# Substitutions in a minibinder against an Agricanvirus DUF488 protein

The starting design is a 94-residue minibinder that lays two helices against its target, a DUF488 domain-containing protein from Agricanvirus. Helix 1 runs past the target's Trp11, Lys12 and Phe21, helix 2 lies near its Ala9, Met43 and Phe91, and both reach its Lys27 and Trp39.

Target sequence: MNVWTLQIARWKLAKERNIAFLDTTVKSAKEYAFLAPTWKMVMEHKQGSLSDTGYTQLYYELLRARYRENRQPFLKLFHDFADQDIAVACFCTPGHFCHRHLLVDILRAIAVSEHIPFCYKGELTLGEHVT

Starting design: MSEEEEEDDLENYNFIKDRLEGKLDTYDKMVDKSKNEEEADLAYESVLSFIKDLKNLAVELGASEESKERLYKMFAEVIEYFSKLYEEVLKRFQ

All structures and outcomes here are model-based predictions, untested by experiment. Each mutant is made from, and compared with, the best design so far, called the parent sequence. Substitutions are always in the binder.

## Glutamine in place of Glu60

Could glutamine in place of Glu60 give the binder a tighter hold on the target?

Prediction: No, the hold stays similar. On helix 2, glutamine keeps the contact with target Ala9 but loses the hydrogen bond to target Gln7, suggesting that this bond contributes little. Glu60 stays.

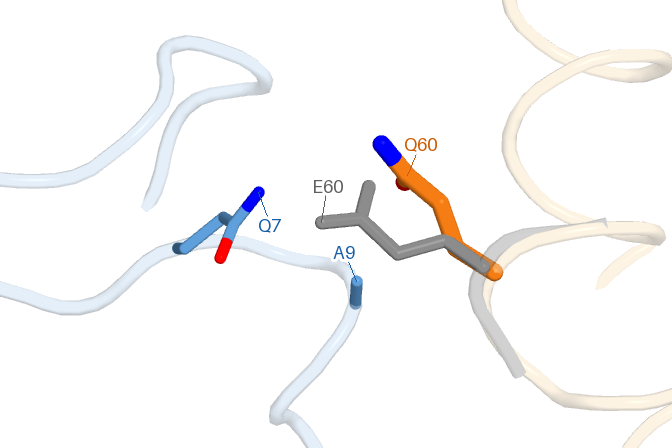
Glutamine in place of Glu60 near target Gln7 and Ala9, with the old side chain gray, the new one orange and target residues blue. The close-ups each come from a single predicted structure, whose polar contacts are dashed; the description keeps to bonds found in a majority of the models.

## Alanine, leucine and valine in place of Leu42, Ser46 and Glu60

Are alanine in place of Leu42, leucine in place of Ser46 and valine in place of Glu60 together harmful or helpful?

Prediction: Neither, apparently. Leu46 adds target Lys27 to its contact with Trp39, while Ala42 loses target Met43 and Val60 loses the bond to target Gln7. These helix 2 changes may offset one another, and none is kept.

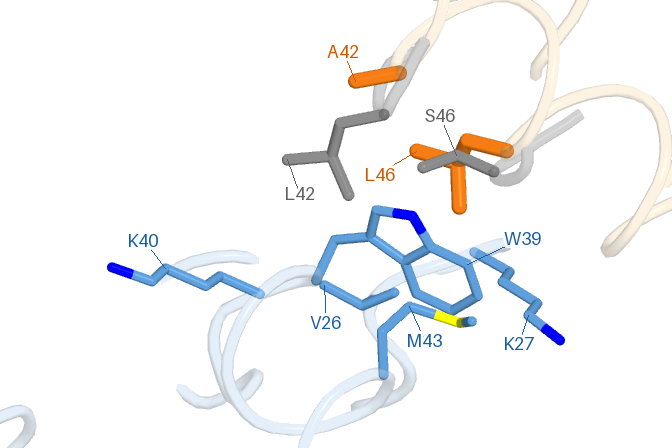
Leucine and alanine in place of Ser46 and Leu42, near target Lys27, Trp39 and Met43.

## Tryptophan in place of Phe15

Does the binder bind the target better with tryptophan in place of Phe15?

Prediction: No, worse. Phe15, on helix 1, nestles among the target's Ile8, Trp11 and Phe21. The mutant cannot be placed reliably, perhaps because this hydrophobic patch has no room for a larger ring. Phe15 stays.

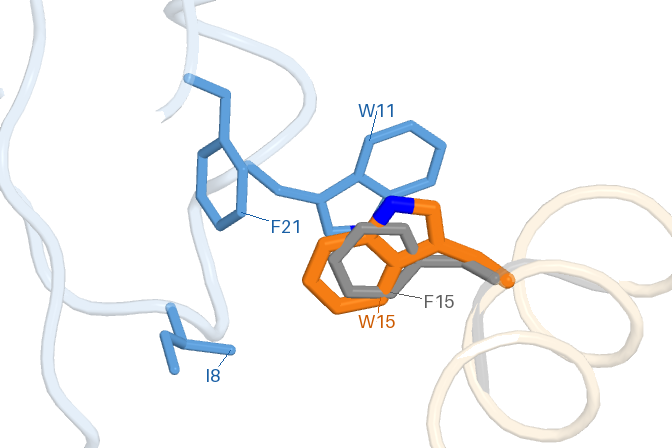
Tryptophan in place of Phe15, with target Ile8, Trp11 and Phe21.

## Methionine in place of Asn12

What's the binding outcome of methionine in place of Asn12?

Prediction: A reduction. Asn12, on helix 1, hydrogen-bonds to the target's Trp11 and Lys12. The mutant's position is uncertain, but methionine lacks the amide that makes those bonds. It is dropped.

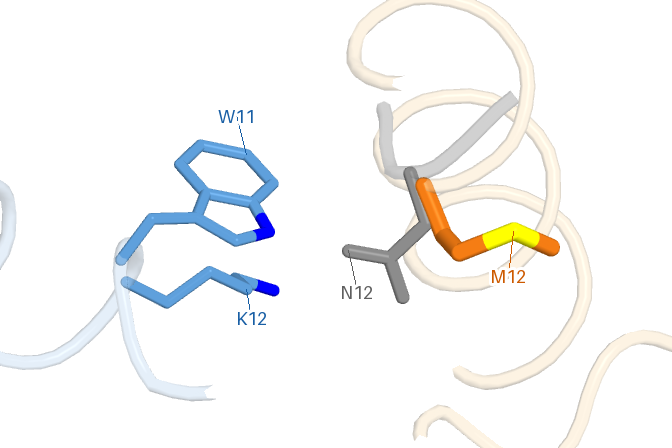
Methionine in place of Asn12, with target Trp11 and Lys12.

## Glutamine in place of Arg19

Does glutamine in place of Arg19 enhance binding to the target?

Prediction: No, binding is essentially unaltered. This helix 1 position loses its contact with target Phe21 and its salt bridge to target Asp23. The binder's Lys23 pairs with that aspartate instead, which may compensate. Arg19 is retained.

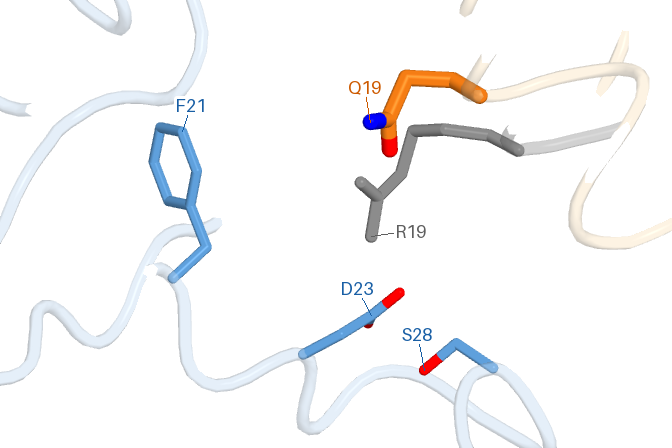
Glutamine in place of Arg19, with target Phe21, Asp23 and Ser28.

## Isoleucine in place of Asn12

I'm curious: does isoleucine in place of Asn12 leave the target bound more firmly than the parent sequence does?

Prediction: No, less firmly. Again no trustworthy placement emerges. Isoleucine differs from methionine in shape, but it too cannot replace the hydrogen bonds to target Trp11 and Lys12, a plausible shared cause. Asn12 stays.

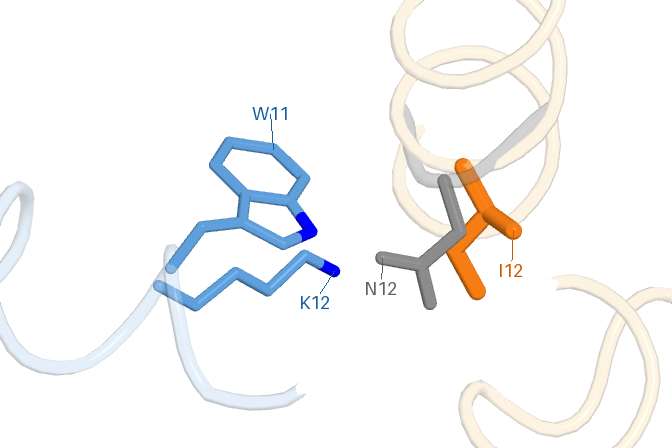
Isoleucine in place of Asn12, with target Trp11 and Lys12.

## Lysine in place of Glu11

Could lysine in place of Glu11 tighten the binder's hold?

Prediction: No, a looser hold. Glu11, on helix 1, rests against target Trp11 and forms salt bridges with target Lys12 and Lys15. How the mutant sits is unclear, but reversing the charge probably turns attraction into repulsion. Glu11 stays.

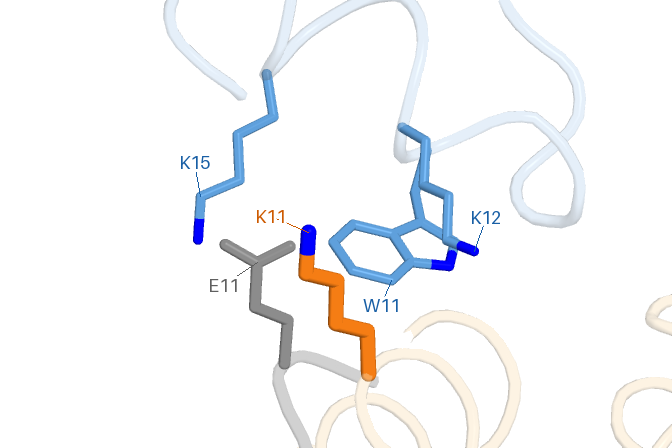
Lysine in place of Glu11, with target Trp11, Lys12 and Lys15.

## Aspartate in place of Ser49

Is aspartate in place of Ser49 harmful or helpful?

Prediction: Helpful, apparently. Ser49, on helix 2, touches only target Trp39. Aspartate instead meets target Met43 and forms salt bridges with target Lys27 and Lys46, so the gain likely comes from placing a negative charge between two lysines. This mutant becomes the parent sequence.

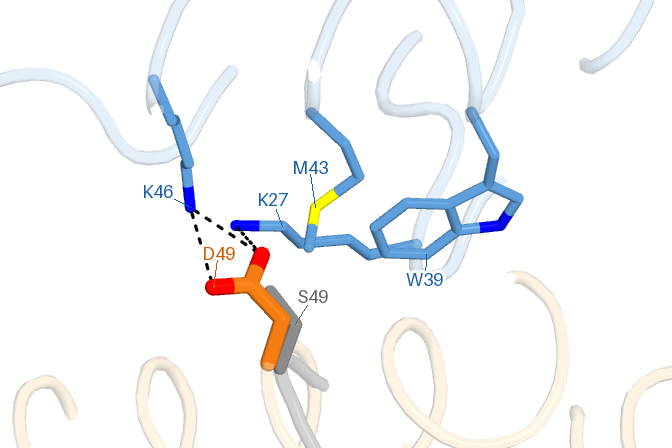
Aspartate in place of Ser49, with target Lys27, Trp39, Met43 and Lys46.

## Phenylalanine in place of Leu42

Does the binder bind better with phenylalanine in place of Leu42?

Prediction: No, worse. Leu42 now lies against the target's Lys40 and Met43. The ring trades Lys40 for Trp39, and the binder's Asp49 loses touch with Met43, hinting that the bulk disturbs nearby packing. Leu42 stays.

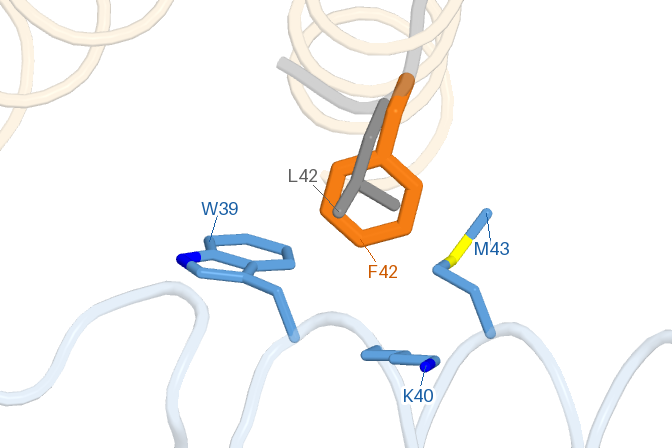
Phenylalanine in place of Leu42, with target Trp39, Lys40 and Met43.

## Valine in place of Leu57

What's the binding outcome of valine in place of Leu57?

Prediction: An improvement. On helix 2, valine keeps target Ala9 and exchanges target Ile8 for Phe91, which the binder's Phe50 now reaches too. The shorter side chain may let the helix settle against that ring. Val57 is carried forward.

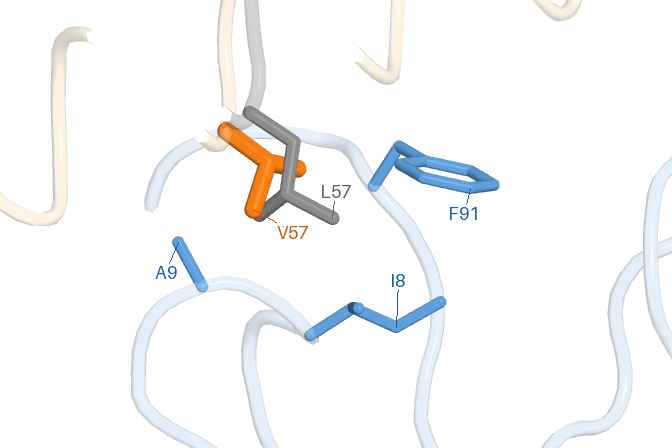
Valine in place of Leu57, with target Ile8, Ala9 and Phe91.

## Tryptophan in place of Leu42

Does tryptophan in place of Leu42 enhance binding?

Prediction: No, it reduces binding. Tryptophan leans on target Lys40 and gives up leucine's contact with target Met43, which the binder's Asp49 also loses. As with phenylalanine, an aromatic ring seems too bulky here. It is set aside.

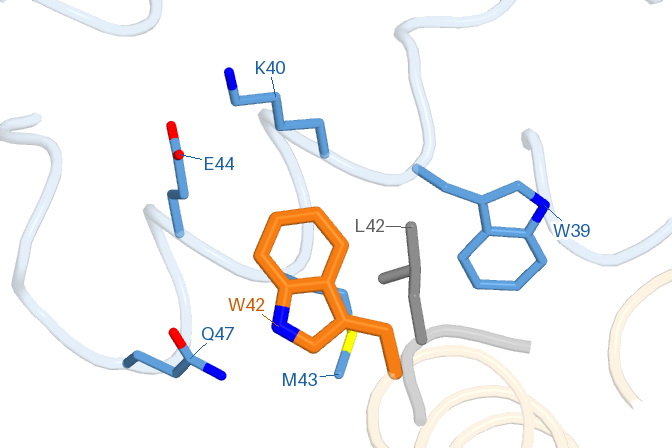
Tryptophan in place of Leu42, near target Trp39, Lys40 and Met43.

## Arginine in place of Leu61

I'd appreciate your insight: does arginine in place of Leu61 leave the target bound more firmly?

Prediction: No, less firmly. Leu61, on helix 2, currently contacts target Trp11. Arginine only grazes the target's Ala9, Arg10 and Lys12, and the binder's Asp8 and Asn12 lose hydrogen bonds to that lysine. A long, positive side chain probably suits this basic stretch poorly. The parent sequence stands.

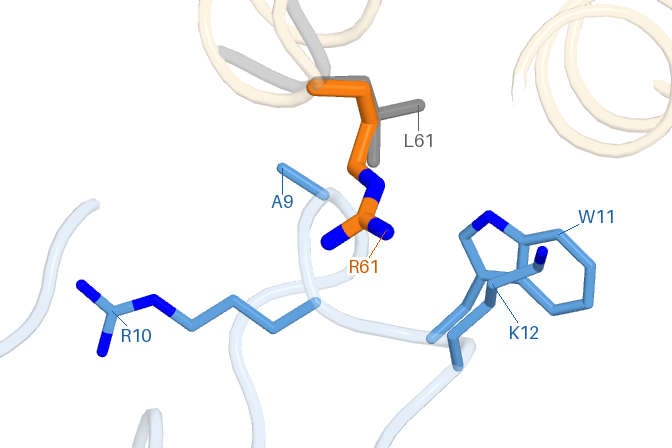
Arginine in place of Leu61, with target Ala9, Arg10, Trp11 and Lys12.

## Leucine in place of Asp53

Could leucine in place of Asp53 give a tighter hold?

Prediction: No, a much looser hold. On helix 2, leucine still touches the target's Lys27 and Phe91 but cannot form aspartate's salt bridge to Lys27. Leaving that lysine beside a nonpolar group is the likely cost. Asp53 stays.

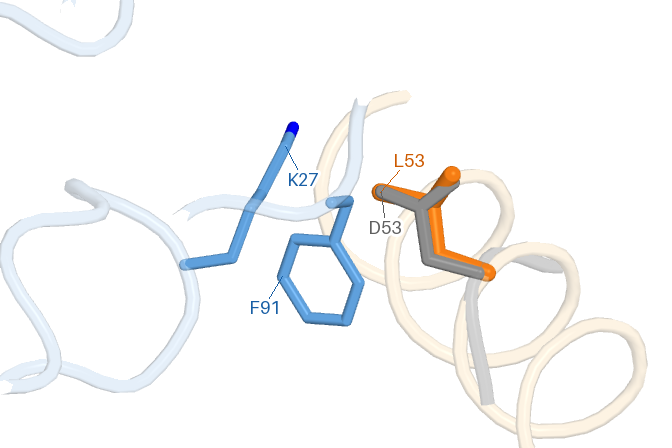
Leucine in place of Asp53, with target Lys27 and Phe91.

## Phenylalanine in place of Asn12

Is phenylalanine in place of Asn12 harmful or helpful?

Prediction: Very harmful, apparently. The ring presses against target Trp11 and Lys12 without hydrogen-bonding to either. Together with methionine and isoleucine, this suggests that hydrophobic contact cannot stand in for the small polar amide. Asn12 stays.

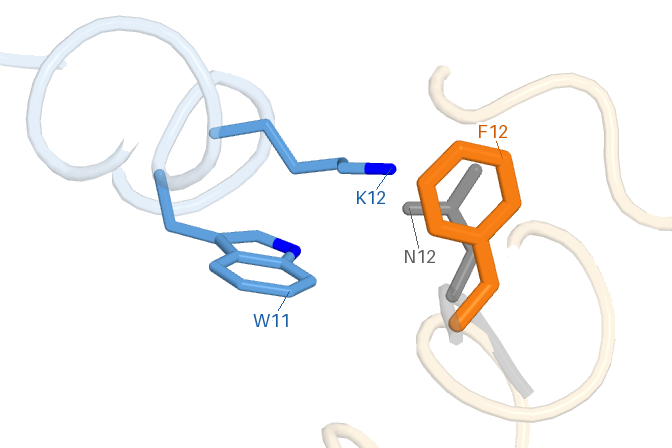
Phenylalanine in place of Asn12, with target Trp11 and Lys12.

## Valine in place of Leu61

Does the binder bind better with valine in place of Leu61?

Prediction: Yes, better. The contact moves from target Trp11 to Ala9, although the binder's Asn12 loses its bond to target Lys12. The contacts do not clearly explain the gain, but a compact nonpolar residue may fit best here. Val61 joins the parent sequence.

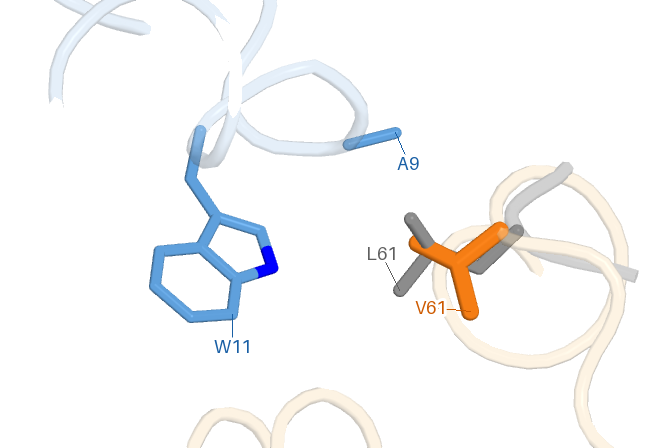
Valine in place of Leu61, with target Ala9 and Trp11.

## Lysine, aspartate and phenylalanine in place of Arg19, Thr26 and Met30

What's the binding outcome of lysine in place of Arg19, aspartate in place of Thr26 and phenylalanine in place of Met30?

Prediction: An improvement. Along helix 1, Lys19 preserves the contact with target Phe21 and the salt bridge to target Asp23. Phe30 meets target Trp39, as methionine does, and position 26 has no lasting contact either way. Aromatic packing or added negative charge might help, but no single substitution can be credited. All three are kept.

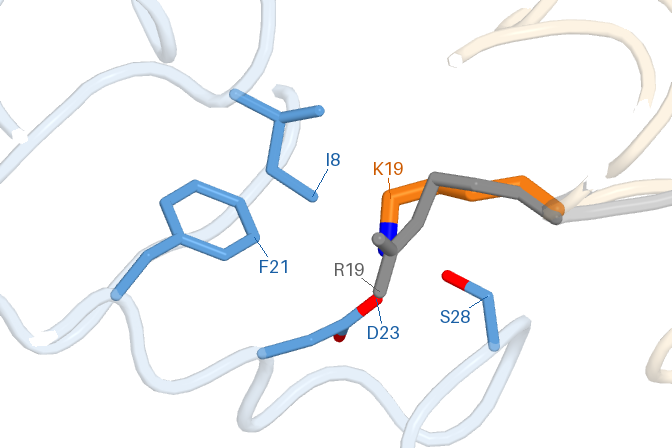
Lysine in place of Arg19, near target Phe21 and Asp23.

## Glycine in place of Ser46

Does glycine in place of Ser46 enhance binding?

Prediction: No, binding is about the same. Serine's contact with target Trp39 fades to a light brush with Trp39 and Met43, while the binder's Asp49 gains packing against target Lys27. The serine side chain seems dispensable, though it is retained.

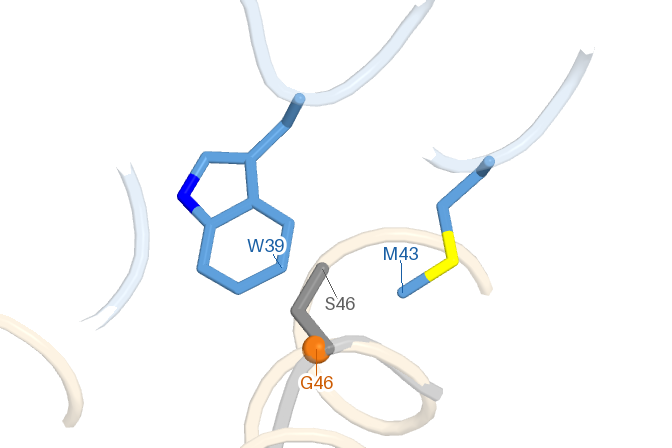
Glycine in place of Ser46, with target Trp39 and Met43.

## Serine, asparagine and serine in place of Asp8, Asp18 and Lys23

I'm curious: do serine in place of Asp8, asparagine in place of Asp18 and serine in place of Lys23 leave the target bound more firmly?

Prediction: No, about as firmly. On helix 1, Ser8 swaps a salt bridge to target Lys12 for a hydrogen bond, and position 18 remains without a stable contact. Ser23 loses lysine's bond to the backbone of target Ala29, but the binder's Asp26 gains a salt bridge to target Lys30, possibly balancing the losses. None is adopted.

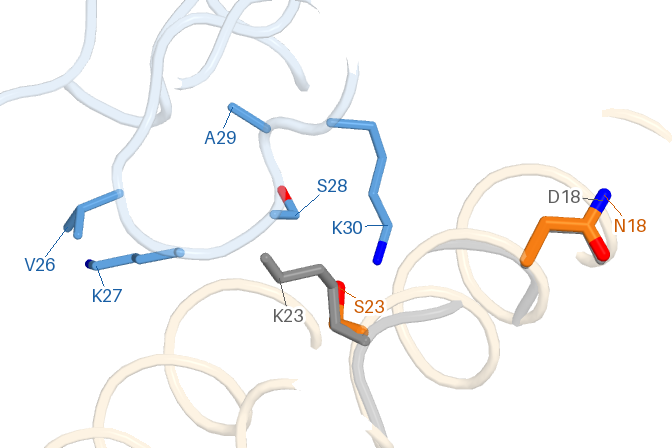
Serine and asparagine in place of Lys23 and Asp18, near target Lys27, Ser28, Ala29 and Lys30.

## Tyrosine, glutamine and tyrosine in place of Asp8, Glu11 and Phe15

Could tyrosine in place of Asp8, glutamine in place of Glu11 and tyrosine in place of Phe15 tighten the hold?

Prediction: No, a far looser hold. Tyr8 and Gln11 still touch target Lys12, but the salt bridges to it and to target Lys15 disappear. Tyr15 and the binder's Lys19 both lose target Phe21. Lost charge pairing and poorer packing could each contribute, and the mutant is discarded.

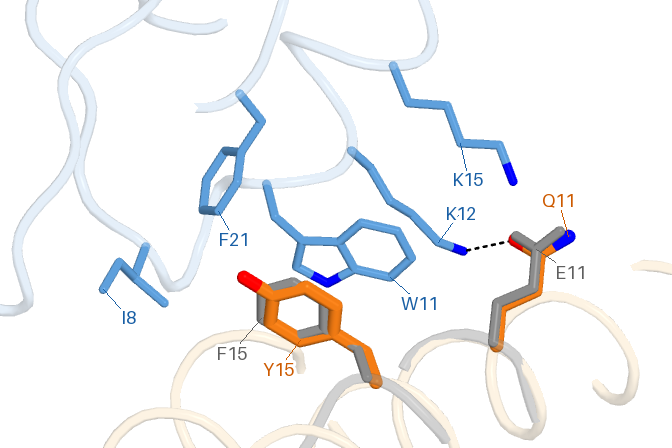
Glutamine and tyrosine in place of Glu11 and Phe15, near target Trp11, Lys12, Lys15 and Phe21.

## The final design and what the target wants

The best design carries Lys19, Asp26, Phe30, Asp49, Val57 and Val61. It is predicted to bind far better than the starting design, with a confidently modelled interface.

Final design: MSEEEEEDDLENYNFIKDKLEGKLDDYDKFVDKSKNEEEADLAYESVLDFIKDLKNVAVEVGASEESKERLYKMFAEVIEYFSKLYEEVLKRFQ

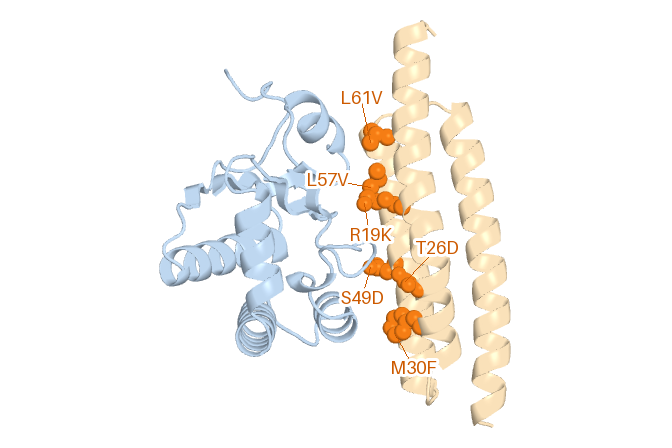
The final complex, with the target pale blue, the binder pale orange and side chains that differ from the start as orange spheres.

The predictions favor acidic residues facing the target's lysines: Glu11 toward Lys12 and Lys15, Asp49 between Lys27 and Lys46, and Asp53 beside Lys27. They also favor the binder's Asn12 as a hydrogen-bonding partner for target Trp11, and its Phe15 against target Ile8, Trp11 and Phe21.

Along helix 2, modest nonpolar side chains fare best, with leucine at 42 beside target Met43 and valines at 57 and 61 over target Ala9. Binder positions 19, 46 and 60 appear more forgiving.

The models argue against larger rings at binder position 15, aromatics at 42, positive charge at 11 or 61, and hydrophobic replacements for Asn12 or Asp53.